The target, a WYL domain-containing protein from Hyphomicrobiales (possibly a single domain of it): MQSATYTLFRNAILGEQQVVCHYDGRLRELCPHIIGTNRRGEEVVLAWQFAGESSGPLPQWRCLKLANVSNARTREGRWHEGGSHRSTQTCVSEIDLDINVHVRKRR

The starting design, a minibinder of 92 residues: MKKEIMEQIKRFIEMVEKNLGSPEEVKKALDRLEDSVNSFGYSVGVDSSYSEEEKQKIKKALVAFNDKIDKGASLKEIVEALKVLLRVLYSV

Predicted structure:
Amino acid sequence: MQSATYTLFRNAILGEQQVVCHYDGRLRELCPHIIGTNRRGEEVVLAWQFAGESSGPLPQWRCLKLANVSNARTREGRWHEGGSHRSTQTCVSEIDLDINVHVRKRR
Amino acid sequence: MKKEIMEQIKRFIEMVEKNLGSPEEVKKALDRLEDSVNSFGYSVGVDSSYSEEEKQKIKKALVAFNDKIDKGASLKEIVEALKVLLRVLYSV
């Protein structure tokens, strides 16, 4: 079954909520866009990092393995759209939920 | 982002070829690099400053790298796929 972290990120996509967490020891402030599994069956999320710690410039897309996420919480706030076209992404192989398909489509 | 991922790739190749770091450190570095490569791949895909030809060249190299990871390929094979990706990135 899906992990608690997966459920948290999935609910954040559905509610257009921000997620604040640590990944690889760094604080991440994210707007998650696509969640599912990779080809190895690991839970992954493609998220737009708009703030937090980064060695490179922000904002930036992040492909995150959810098993490496800690201290995740959802937060209300401005939604930071990164835009998307799914034809080129290699992060999420089996898509469960994509904000631009499953949430915005229903608006 | 291109320059950042290229530097990360170069550091990993050097780590493997010069036998730097413990096996655990190499495994961790590869895990981080996989995350960065797939993050970069999506960024390229949504970036209109790349032509469709450039996007396809980058995507092909990314897929080849991911295939090596998925198949449990040796570090040597992974490094060779990364060198192909690096060559593509220099060309675009």

The site combines strand residues of the target, including Tyr23, Leu46, Trp61, Arg62, Cys63 and Lys65, with loops bearing Asp24, Arg39, Arg40 and Thr88 to Cys91. The binder meets it mainly through helix 2, supported by helix 3. All structures and outcomes here are computed predictions, and real binding may differ. Each step makes one or more substitutions in the template, the best binder so far, and is judged against it.

What does G45S do in helix 2? It is predicted to be neutral, and the template stays. The binder's Gly45 has no consistent contact with the target, and the small hydroxyl side chain of serine only grazes target Thr88. Elsewhere, binder Asp35 stops resting against target Tyr23.

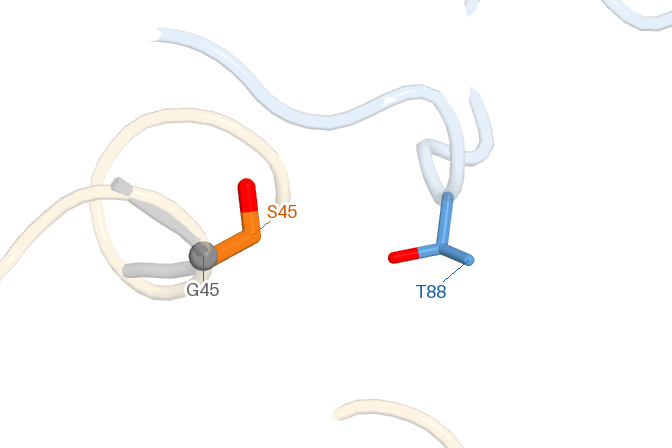
G45S beside target Thr88, with the old side chain in gray, the new one in orange and target residues in blue. Each close-up shows one of several predicted models, with close polar atoms joined by dashes; the text follows the consensus of the predictions, so the two can differ.

How does S39A fare in the same helix? The modelled interaction gets stronger, and this variant becomes the template. Binder Ser39 lies against target Arg62 and hydrogen-bonds to the backbone of Cys63. Alanine gives up that bond but fits against both Trp61 and Arg62, suggesting that a small nonpolar group suits this patch better than a hydroxyl.

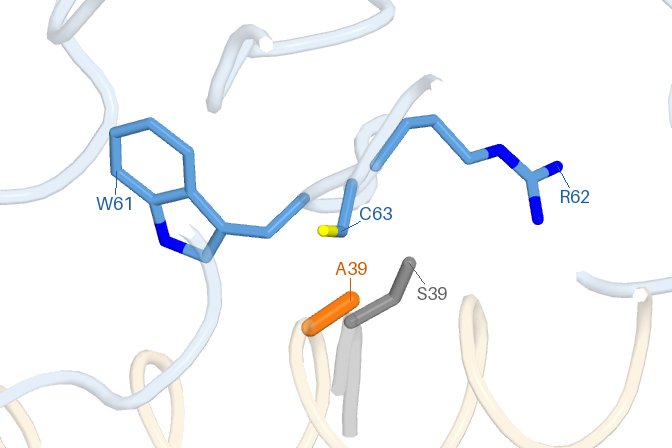
S39A with target Trp61, Arg62 and Cys63.

What happens with N38D, one position earlier? It comes out behind in the prediction and is dropped. Binder Asn38 nestles against target Cys63, Thr90 and Cys91 and hydrogen-bonds to Thr90. Aspartate keeps the bond but loses Cys63, while binder Asp31, Glu34 and Asp35 lose polar links to target Asn68, Lys65 and Tyr23, respectively. A charge may be costly in this sheltered spot.

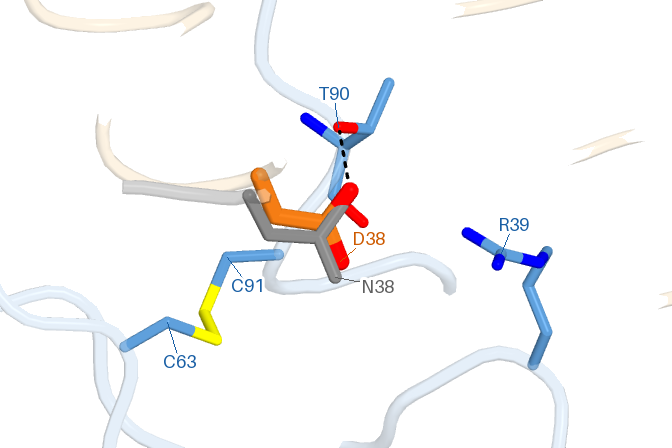
N38D with target Arg39, Cys63, Thr90 and Cys91.

What if helix 2 takes R32Y, N38T and Y42L together? The modelled interaction gets much weaker, so none is kept. In the template, binder Arg32 forms a salt bridge with target Asp24, binder Asn38 bonds to target Thr90, and binder Tyr42 lies against target Leu46, Trp61, Ser87 and Gln89. The variant cannot be placed reliably on the target, and no single substitution can be blamed.

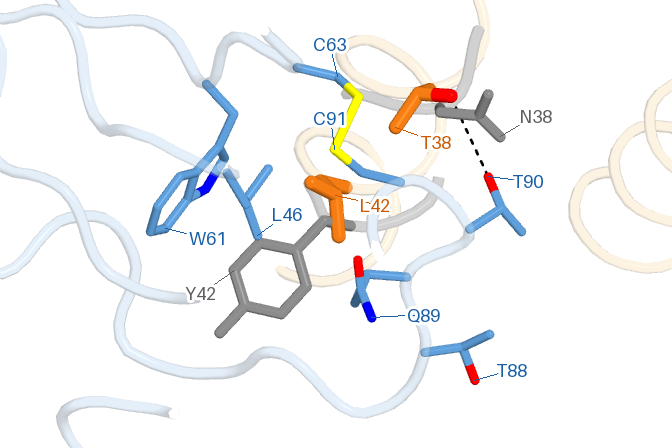
Y42L and N38T with target Leu46, Trp61, Cys63 and Thr88 to Cys91.

How does I69D in helix 3 compare? It is predicted to be strongly deleterious and is discarded. Binder Ile69 only brushes target Arg40, and the variant has no dependable binding geometry, so contacts explain little. Replacing a hydrophobic side chain with a charge may disturb the packing of the binder's own helices.

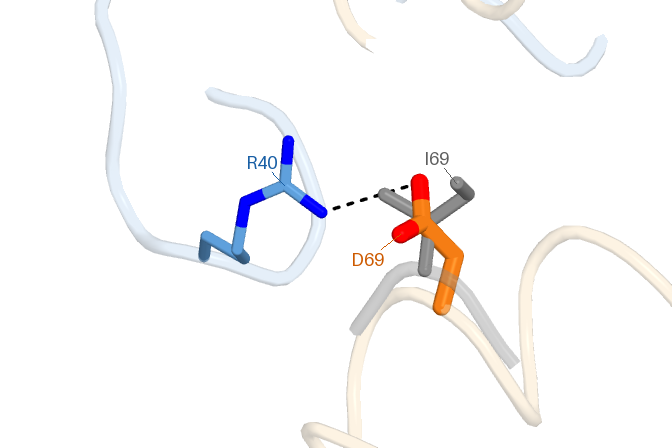
I69D near target Arg40.

What comes of Y42I alone? It falls far behind in the prediction, leaving the template unchanged. The binder's tyrosine spans the target from Leu46 and Trp61 to the loop at Ser87 and Gln89, whereas with isoleucine the docking becomes uncertain. A shorter, branched side chain probably cannot cover the surface that the flat ring does.

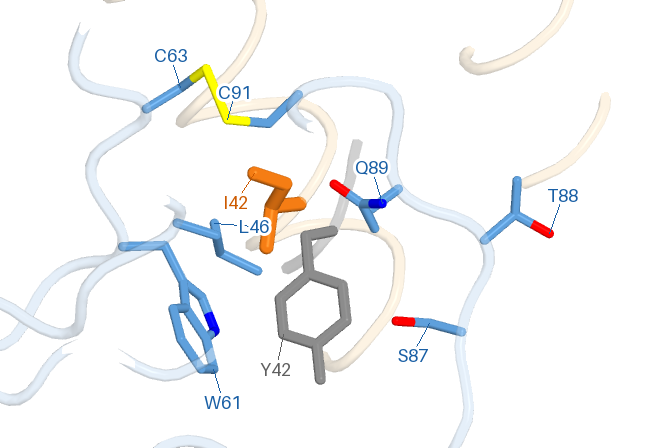
Y42I among target residues including Leu46, Trp61, Ser87 and Gln89.

What is the joint effect of R32Y, S43M and N66H? The modelled interaction weakens sharply, and the set is rejected. Binder Arg32 again gives up the charge that pairs with target Asp24. Binder Ser43 in helix 2 and Asn66 in helix 3 have only glancing contacts in the template, with target Trp61 and Thr90 respectively. No trustworthy complex emerges, and the individual effects cannot be separated.

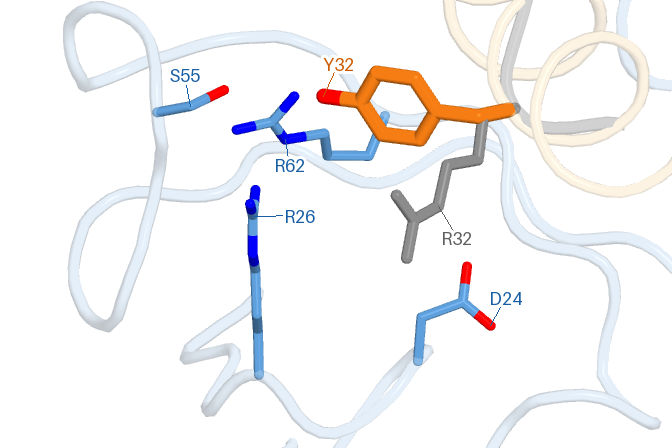
R32Y, with the variant laid onto the earlier design's pose, near target Asp24, Arg26, Ser55 and Arg62.

What does the charge reversal E34R do in helix 2? The prediction puts it far behind, and glutamate stays. Binder Glu34 forms salt bridges with target Arg40 and Lys65. Arginine would set a positive charge beside these positive partners, and repulsion is a likely reason that the variant finds no reliable placement.

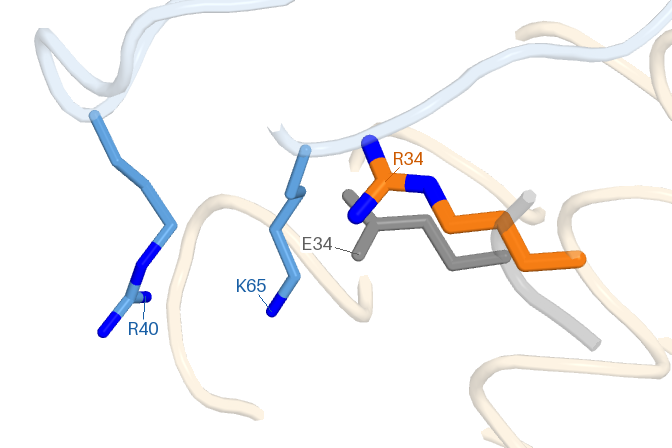
E34R with target Arg40 and Lys65.

How do D31W, N38T and V46S perform together? This helix 2 set is predicted to be highly deleterious and is not kept. Binder Asp31 pairs with target Lys65 and hydrogen-bonds to Asn68, while binder Val46 skims target Trp61 and Ser87. Tryptophan removes the acid, and threonine shortens the side chain facing target Thr90. Any of the changes could matter, and the variant's position is too uncertain to show new contacts.

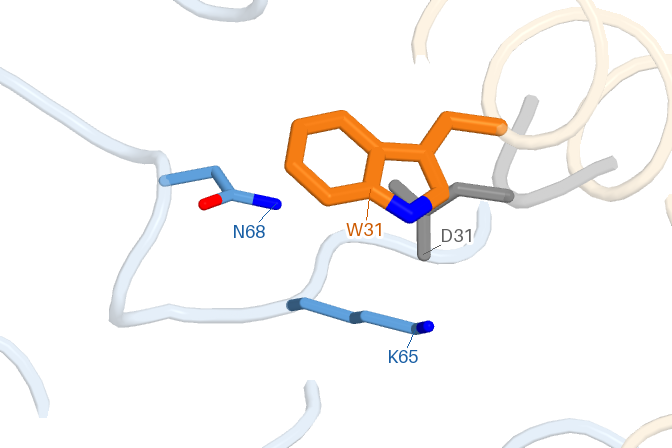
D31W with target Lys65 and Asn68.

What about N38Y by itself? The modelled interaction becomes far weaker, so the template holds. Asparagine's fit against target Cys63, Thr90 and Cys91 gives way to an uncertain arrangement. The large ring may not fit there while the surrounding binder residues remain as they are.

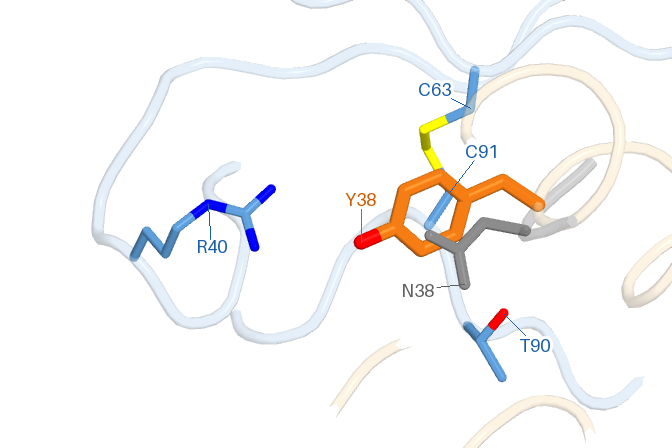
N38Y with target Arg40, Cys63, Thr90 and Cys91.

And how does N38L fare? It also comes out far behind in the prediction and is set aside. Leucine still touches target Cys63, Thr90 and Cys91 but cannot make the side-chain hydrogen bond to Thr90, and binder Asp31 loses its packing against target Lys65. Together with N38D, this suggests that the position favors a side chain both polar and uncharged.

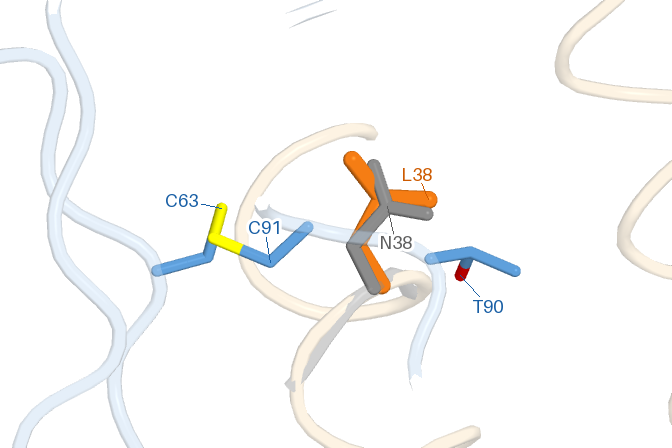
N38L with target Cys63, Thr90 and Cys91.

What results from combining N38F, A39S and Y42F? The predicted effect is neutral, and the template is retained. The binder shifts on the target. Its Phe38 now lies against target Leu46, Trp61, Arg62, Cys63 and Cys91, its Phe42 keeps only Trp61, and its Ser39 hydrogen-bonds to Arg62 and the Trp61 backbone.

Among other changes, salt bridges to target Asp24 and Arg40 disappear, and binder Asp35 trades its hydrogen bond to target Tyr23 for a salt bridge with Arg62. Phe38 seems to take over part of Tyr42's role, which may explain why a ring at position 38 is tolerated in this combination.

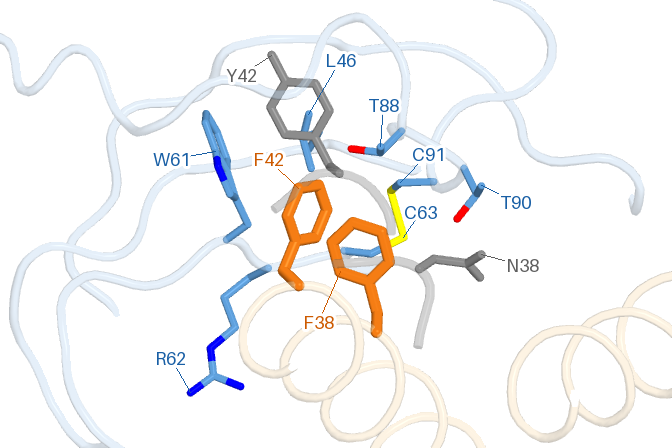
N38F and Y42F with target residues including Leu46, Trp61, Arg62, Cys63 and Cys91.

What does G41F do in helix 2? It comes out ahead in the prediction and enters the template. Where glycine makes no lasting contact, the binder's new ring rests on target Thr90, and binder Leu62 now meets that threonine too. The gain plausibly comes from covering more of this loop with nonpolar surface.

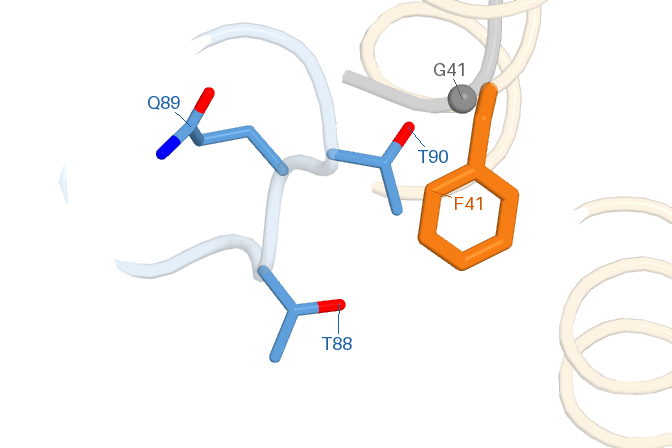
G41F with target Thr88, Gln89 and Thr90.

How does L62F in helix 3 turn out? The modelled interaction gets much weaker, and leucine remains. Either side chain touches target Thr90. With phenylalanine, binder Glu4 gains packing against target Gly56, but binder Asp31, Glu34 and Asp35 lose polar links to target Asn68, Lys65 and Tyr23. The extra bulk may nudge helix 2 out of position.

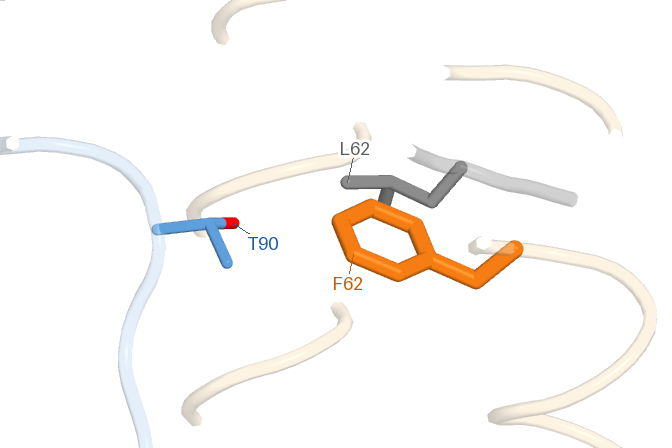
L62F beside target Thr90.

What follows from D70N, further along helix 3? It is predicted to be beneficial and is carried forward. Binder Asp70 forms salt bridges with target Arg39 and Arg40, whereas asparagine leans on Arg39 and hydrogen-bonds to Arg40.

Elsewhere, binder Met1 and Phe41 pick up target Gln60 and Gln89, binder Asp35 and Leu62 lose packing against target Cys63 and Thr90, and binder Glu34 approaches the like-charged target Glu42. These mixed changes do not clearly explain the gain.

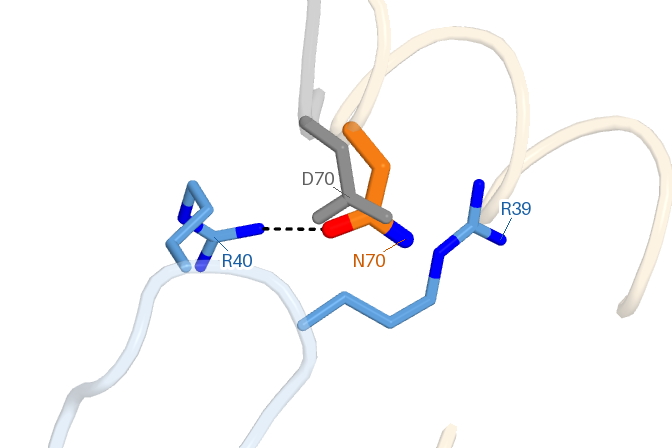
D70N with target Arg39 and Arg40.

What do S36D, G45S and L62V do together? The modelled interaction strengthens, and all three join the template. Binder Ser45 hydrogen-bonds to the backbone of target Thr88, where glycine only grazes Ser87. Binder Asp36 and Val62 make faint new contacts with target Arg62 and Thr90, respectively.

Binder Tyr42 and Lys59 also settle against target Thr88, while binder Asp67 loses its salt bridge with target Arg39. A closer fit around the Thr88 loop may be responsible, but no substitution can take sole credit, and G45S alone is neutral in the starting design.

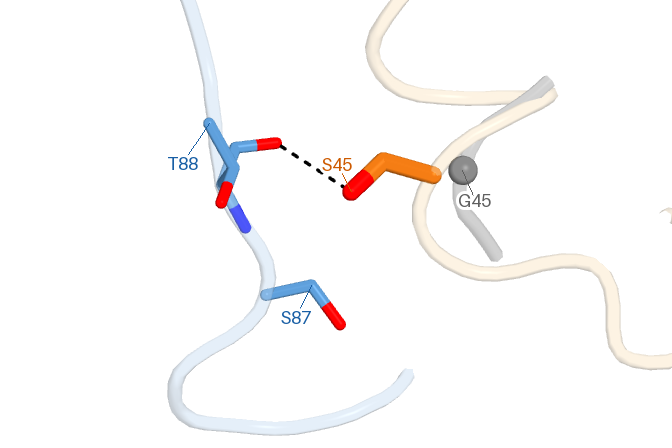
G45S with target Ser87 and Thr88.

How does K59Y in helix 3 compare? It comes out about level in the prediction, so lysine stays. Binder Lys59 lies along target Thr88. Tyrosine reaches both Thr88 and Thr90, and binder Val62 sits more firmly against Thr90, yet the added contact brings no clear predicted advantage.

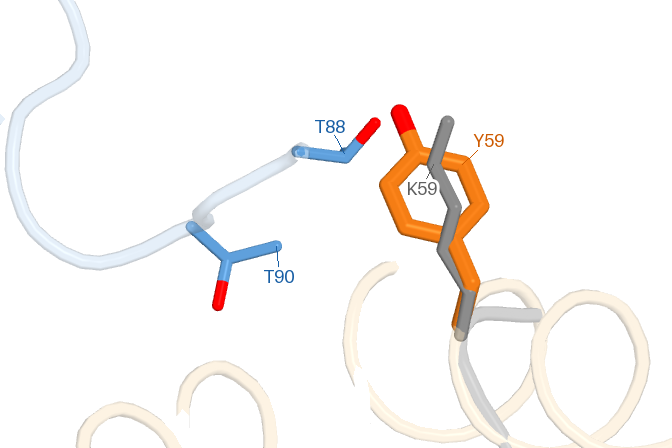
K59Y with target Thr88 and Thr90.

The best design overall carries S36D, S39A, G41F, G45S, L62V and D70N. It comes out far ahead of the start in the prediction, with a confidently modelled interface.

Its sequence: MKKEIMEQIKRFIEMVEKNLGSPEEVKKALDRLEDDVNAFFYSVSVDSSYSEEEKQKIKKAVVAFNDKINKGASLKEIVEALKVLLRVLYSV

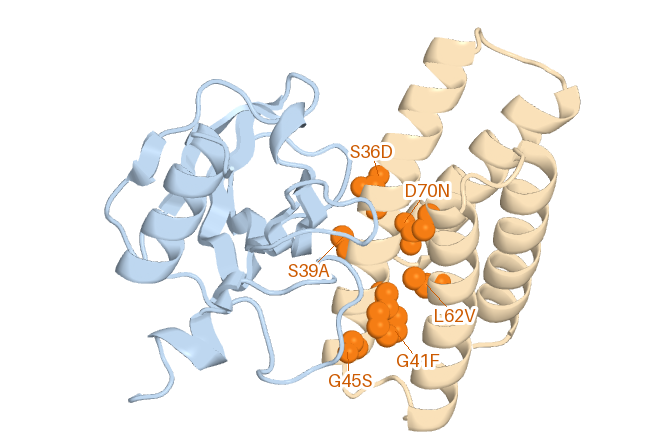
The whole final complex, with the target in pale blue, the binder in pale orange and side chains that differ from the start as orange spheres.

Against this target, the predictions favor a binder whose helix 2 carries most of the interface, beginning with a charged stretch. Binder Asp31, Glu34 and Asp35 surround target Lys65 and also reach Asn68, Arg40 and Tyr23, while binder Arg32 pairs with target Asp24. Of these binder residues, only Glu34 is tested alone.

Further along, the predictions favor a neutral amide at binder position 38 to bond with target Thr90, a small nonpolar residue at 39 against target Arg62, a ring at 41 over target Thr88 and Thr90, and tyrosine at 42 reaching from target Leu46 and Trp61 to the neighboring loop. In helix 3, asparagine at 70 is preferred to aspartate beside target Arg39 and Arg40. Binder Asp36, Ser45 and Val62 are favored as a group.

The changes to avoid in the binder, by these predictions, are a positive charge at 34, an acid at 69, isoleucine in place of the ring at 42, phenylalanine at 62, and aspartate, leucine or tyrosine as a lone substitution at 38.